Our target is a DUF6438 domain-containing protein from Cytophagia, possibly just one domain of it. The site spans helices, loops and strands, and offers acidic, polar and aromatic side chains.

Here is the target: MKKASIILMVLFFGCKAAQVNTEDARVVYMKKTPCMGTCPNYDISIFSNGNVVLNAREHVGMEGTFNAKLTDDQFASLMEAFESNDFFSYRDSYKSNKTDLPTTTISFKQDGEEKTIVDYDGAPQSLKDLEQKVDDLLELLDWKPVK

And here is our starting design, an 85-residue minibinder: NPEANLNPEERERLERFVRTVERLLRLTGAAVNPAGRAVFIVKIAAKLRKLSPDQRRIHLAALQRTLRQHGVSDSLYDDVARAAQ

The binder's first helix lies across the site, while Lys47 reaches from its second helix to target Asp86. Each design modifies the best binder so far, which we call the parent. Every structure and outcome here comes from computation rather than measurement.

## Design 1: positions 20 and 47

We change threonine 20 to valine and lysine 47 to arginine, and the computed result is tighter binding. Thr20 only grazes the target, whereas valine rests against target Asp86. Arg47 keeps the salt bridge to that aspartate, and binder Arg23 gains one to target Asp111. Either substitution could be responsible, and both go forward.

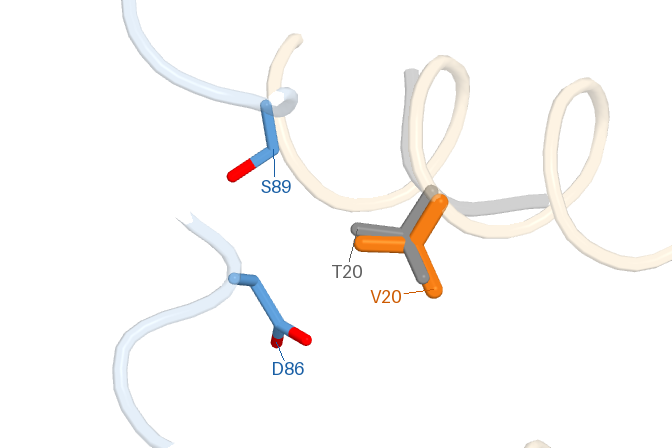
Threonine 20 to valine near target Asp86 and Ser89, with the old side chain gray, the new orange and target residues blue. Here and below, any dashes link polar atoms that lie close in one sampled model; only those that persist from model to model count as bonds in the text.

## Design 2: position 15

Glutamate 15 to valine is predicted to bind worse. This first-helix glutamate pairs with target Arg91, which valine cannot do, and binder Glu12 also stops packing against target Tyr94. Those losses plausibly cost this pose, and the parent stays.

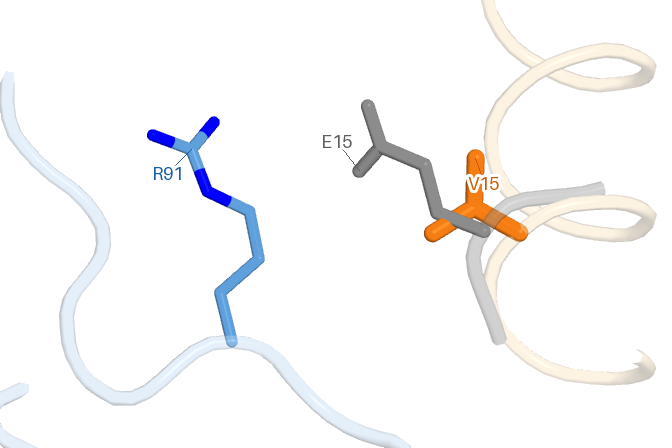
Glutamate 15 to valine near target Arg91.

## Design 3: positions 23 and 47

For arginine 23 to serine with arginine 47 to lysine, predicted binding is far lower, with no reliable placement on the target. Arg23 lies against target Phe88 and bridges to target Asp111 and Glu113. Serine has neither the reach nor the charge, making it the likelier culprit, though we cannot separate the substitutions.

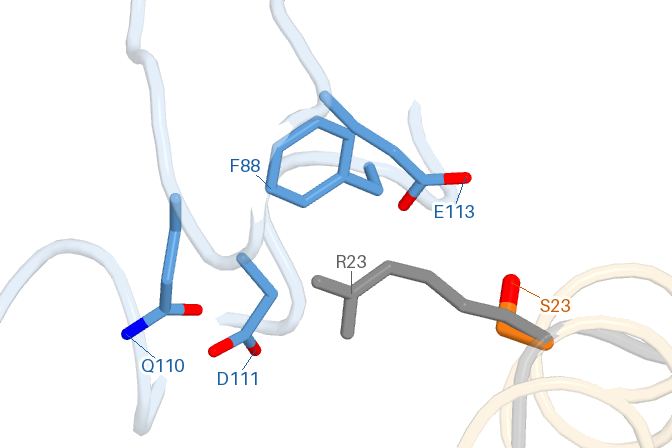
Arginine 23 to serine, overlaid on the parent's pose, near target Phe88, Asp111 and Glu113.

## Design 4: positions 27 and 47

Leucine 27 to phenylalanine with arginine 47 to tyrosine is predicted to reduce affinity sharply, and the pose becomes uncertain. Leu27, on the first helix, only brushes target Asp111. A ring may fit poorly there, or losing the charge that pairs position 47 with target Asp86 may be the trouble.

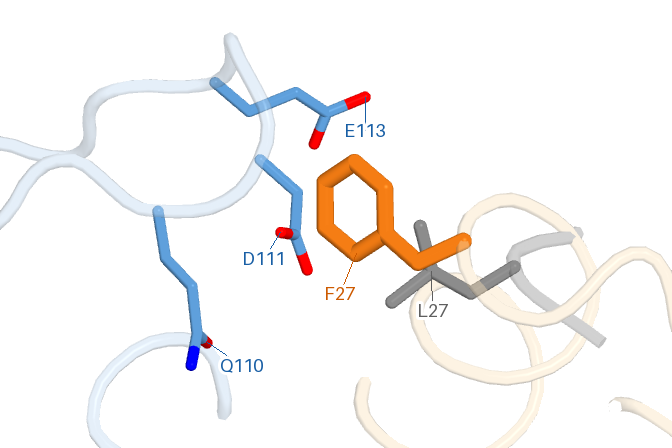
Leucine 27 to phenylalanine near target Gln110, Asp111 and Glu113.

## Design 5: position 26

Taken alone, arginine 26 to asparagine is expected to bind much less tightly, and no dependable pose emerges. Arg26, late in the first helix, forms a salt bridge with target Glu113. Asparagine is short and neutral, which suggests that this acidic patch wants positive charge nearby.

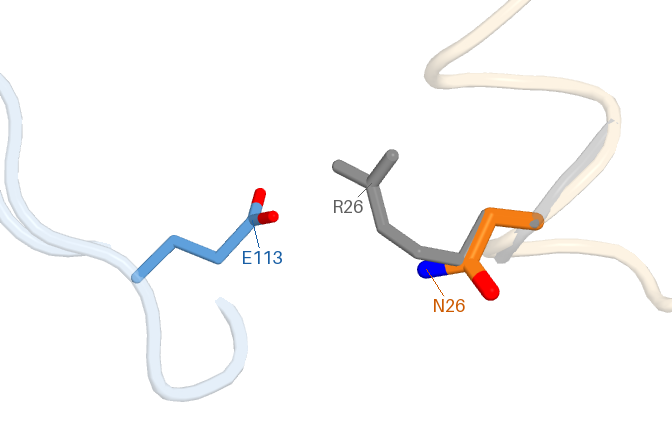
Arginine 26 to asparagine, overlaid on the parent's pose, near target Glu113.

## Design 6: positions 23 and 26

Changing arginine 23 to tyrosine and arginine 26 to tyrosine gives much weaker computed binding and no trustworthy pose. Tyrosine could in principle pack against target Phe88, but it cannot replace the salt bridges to target Asp111 and Glu113. Bulk apparently does not stand in for charge.

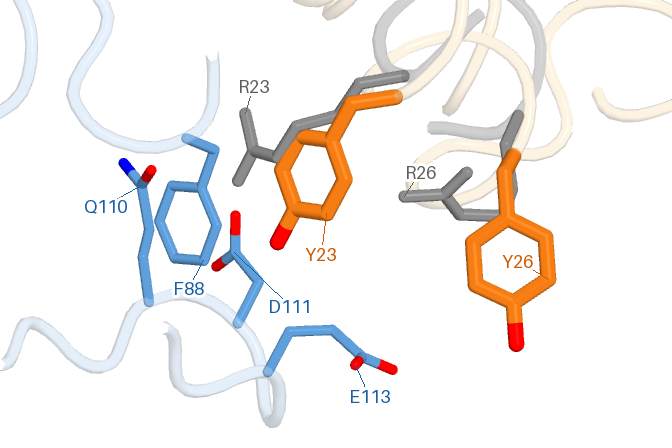
Arginines 23 and 26 to tyrosine near target Phe88, Asp111 and Glu113.

## Design 7: positions 19 and 20

Arginine 19 to glutamine with valine 20 to asparagine is predicted to bind far worse, leaving the placement unresolved. Arg19 packs against target Ser89 and hydrogen-bonds to its backbone, while Val20 sits on target Asp86. Glutamine may fall short, or asparagine may pack badly. We keep the parent from design 1.

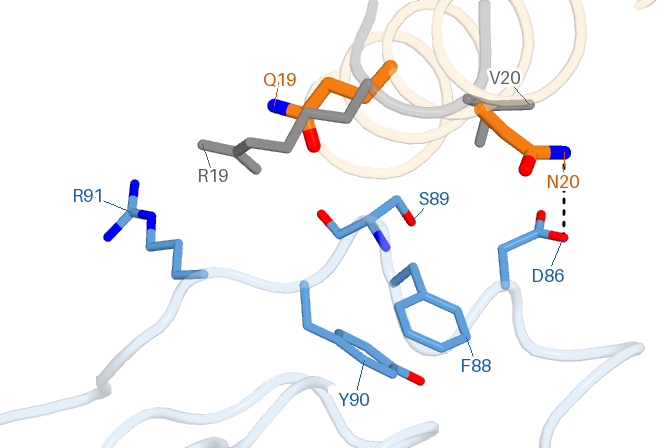
Arginine 19 to glutamine and valine 20 to asparagine near target Asp86 and Ser89.

## Design 8: positions 29 and 47

For glycine 29 to lysine with arginine 47 to lysine, predicted binding is higher. Position 29, in a loop, makes no lasting target contact either way, and position 47 still pairs with target Asp86. The contacts do not explain the gain, though extra positive charge might suit this acidic site. Both substitutions go forward.

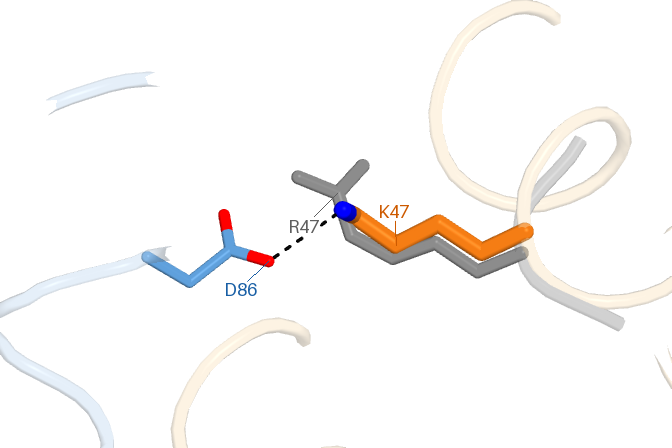
Arginine 47 to lysine near target Asp86.

## Design 9: position 20

Valine 20 to threonine is predicted to reduce affinity. Threonine swaps a methyl for a hydroxyl and only skims target Asp86 and Ser89, while binder Arg16 loses its hydrogen bond to the backbone of that aspartate. In this parent, valine seems to seat the helix better, and it stays.

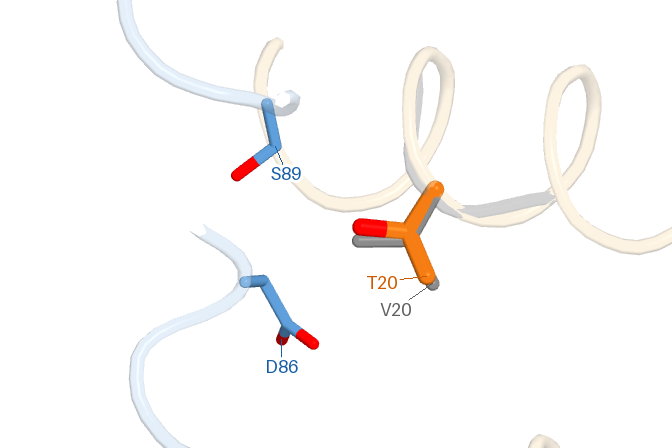
Valine 20 to threonine, with the old binder overlaid on the new pose, near target Asp86 and Ser89.

## Design 10: position 9

On its own, glutamate 9 to aspartate is expected to bind about as tightly as the parent. The pose shifts, but neither acid, at the start of the first helix, holds a target contact. We do not adopt this design.

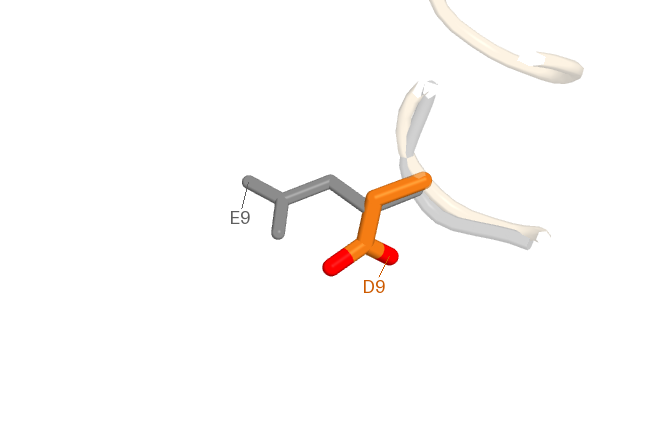
Glutamate 9 to aspartate, with no target residue close enough to draw.

## Design 11: positions 9 and 18

Glutamate 9 to aspartate with valine 18 to proline gives tighter computed binding. The pose shifts and Asp9 grazes target Gln125, while position 18 stays clear of the target. Binder Glu12 loses its hydrogen bond to target Tyr94, and binder Glu15 its salt bridge to target Arg91, so the contacts hardly explain the gain.

Since aspartate alone is neutral, proline appears to matter, by itself or in combination. It usually disrupts helices and may reshape this one. This becomes our parent.

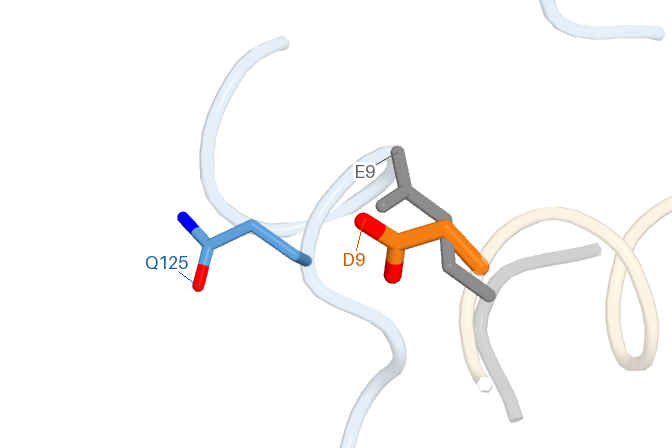
Glutamate 9 to aspartate, with the old binder overlaid on the new pose, near target Gln125.

## Design 12: position 47

Lysine 47 to leucine is predicted to bind worse. Lysine now bridges to target Glu83 as well as Asp86, whereas leucine scarcely reaches the aspartate. A long, positive side chain seems to suit these acids, so lysine stays.

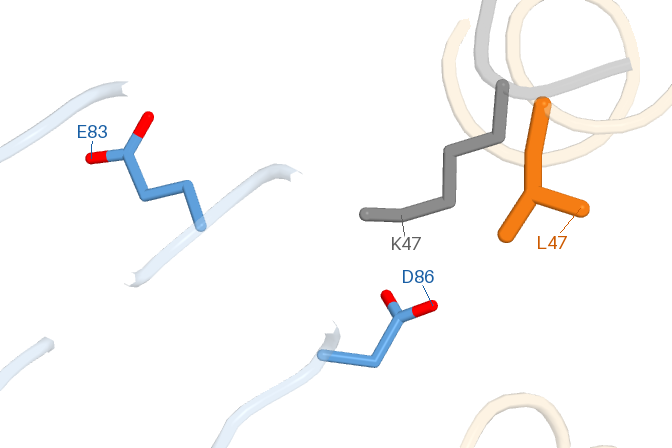
Lysine 47 to leucine near target Glu83 and Asp86.

## Design 13: position 26

For arginine 26 to lysine, predicted binding holds about steady, even though the salt bridge to target Glu113 disappears. Set beside asparagine in design 5, this suggests that nearby positive charge matters more than that particular bridge. The parent keeps arginine.

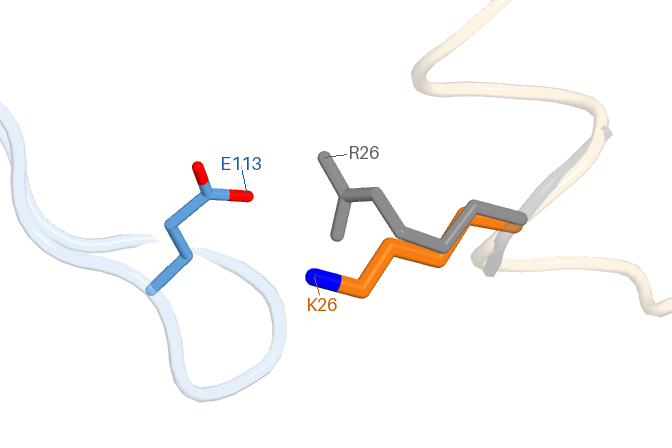
Arginine 26 to lysine near target Glu113.

## Design 14: positions 16 and 26

Arginine 16 to lysine with arginine 26 to methionine is predicted to cut affinity steeply, and no convincing pose remains. Arg16 hydrogen-bonds to target Ser89 and the backbone of target Asn85 and Asp86, and packs against target Ser89 and Tyr90. Lysine lacks the branched tip for such a network, but methionine also removes the charge near target Glu113, so either could be to blame.

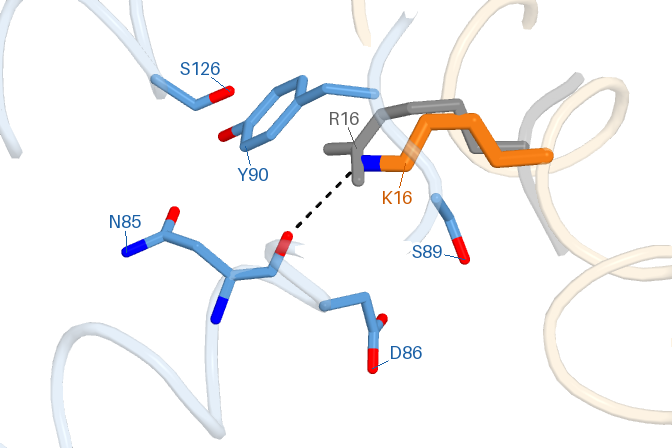
Arginine 16 to lysine near target Asn85, Asp86, Ser89 and Tyr90.

## Design 15: position 20

Taken alone, valine 20 to threonine is expected to bind more tightly than this parent, the reverse of design 9. This time threonine packs against target Asp86 just as valine does. The shifted pose may accommodate it better, though the contacts show no clear advantage. We carry threonine forward.

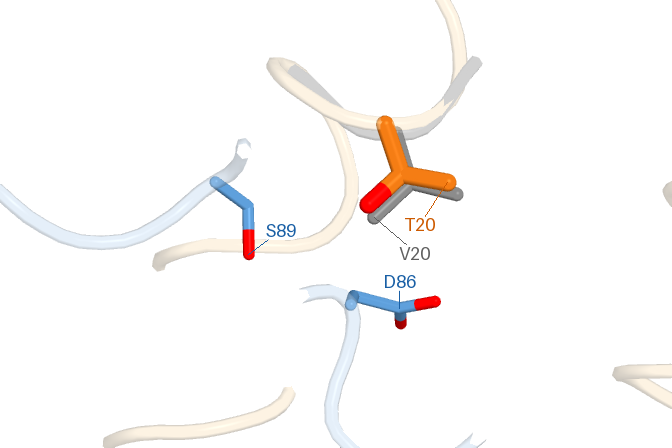
Valine 20 to threonine near target Asp86 and Ser89.

## Design 16: positions 16 and 23

Arginine 16 to glutamine with arginine 23 to isoleucine gives far weaker computed binding and no credible placement. The arginines serve the target's Asn85 to Tyr90 stretch and its Asp111 and Glu113 patch. Shorter, neutral replacements probably weaken these holds, though we cannot apportion the loss.

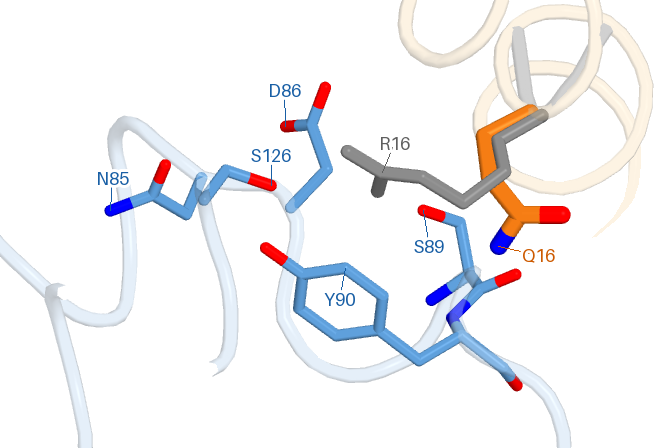
Arginine 16 to glutamine, overlaid on the parent's pose, near target Asn85, Asp86, Ser89 and Tyr90.

## Design 17: positions 23 and 47

Arginine 23 to leucine with lysine 47 to histidine is expected to bind far worse. Leucine still packs against target Phe88, and binder Leu27 now meets target Glu113. But position 23 loses its salt bridges, as does position 47, where largely neutral histidine only brushes target Asp86. Packing apparently cannot make up for them.

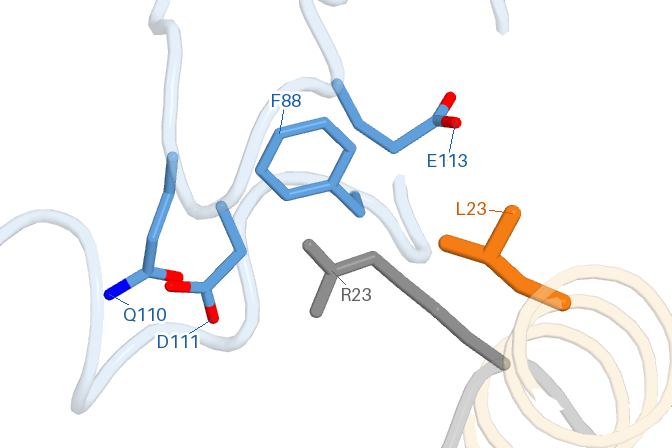
Arginine 23 to leucine near target Phe88, Asp111 and Glu113.

## What this target wants

Our best binder is design 15: NPEANLNPDERERLERFPRTVERLLRLTKAAVNPAGRAVFIVKIAAKLRKLSPDQRRIHLAALQRTLRQHGVSDSLYDDVARAAQ

Its modelled interface is confident, and its predicted binding is far better than at the start. With positions 20 and 47 back where they began, it differs only by Asp9, Pro18 and Lys29, none of which has a firm target contact.

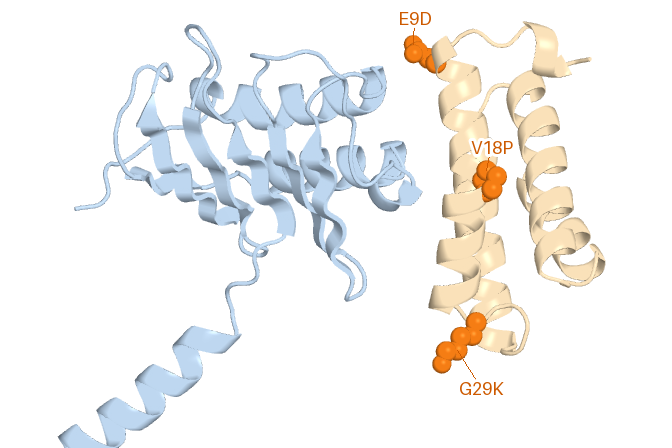
The final complex, target pale blue and binder pale orange, with side chains that differ from the start as orange spheres.

The predictions favor long, positive side chains facing the target's acids. Binder Arg23 covers target Phe88 while pairing with Asp111 and Glu113, and binder Arg16 and Arg19 hydrogen-bond around target Ser89. These arginines look worth keeping, although each is only ever replaced alongside another substitution. Positions 26 and 47 accept arginine or lysine, facing target Glu113 and Asp86 respectively. In the final model, binder Arg13 also pairs with target Asp86, and binder Lys50 with target Glu80.

Position 20 suits a small, branched residue against target Asp86, with valine or threonine preferred depending on the parent. Glutamate at 15 is favored while the pose lets it reach target Arg91. Above all, the predictions argue against trading the interface's positive residues for neutral ones, whether polar, aliphatic or aromatic.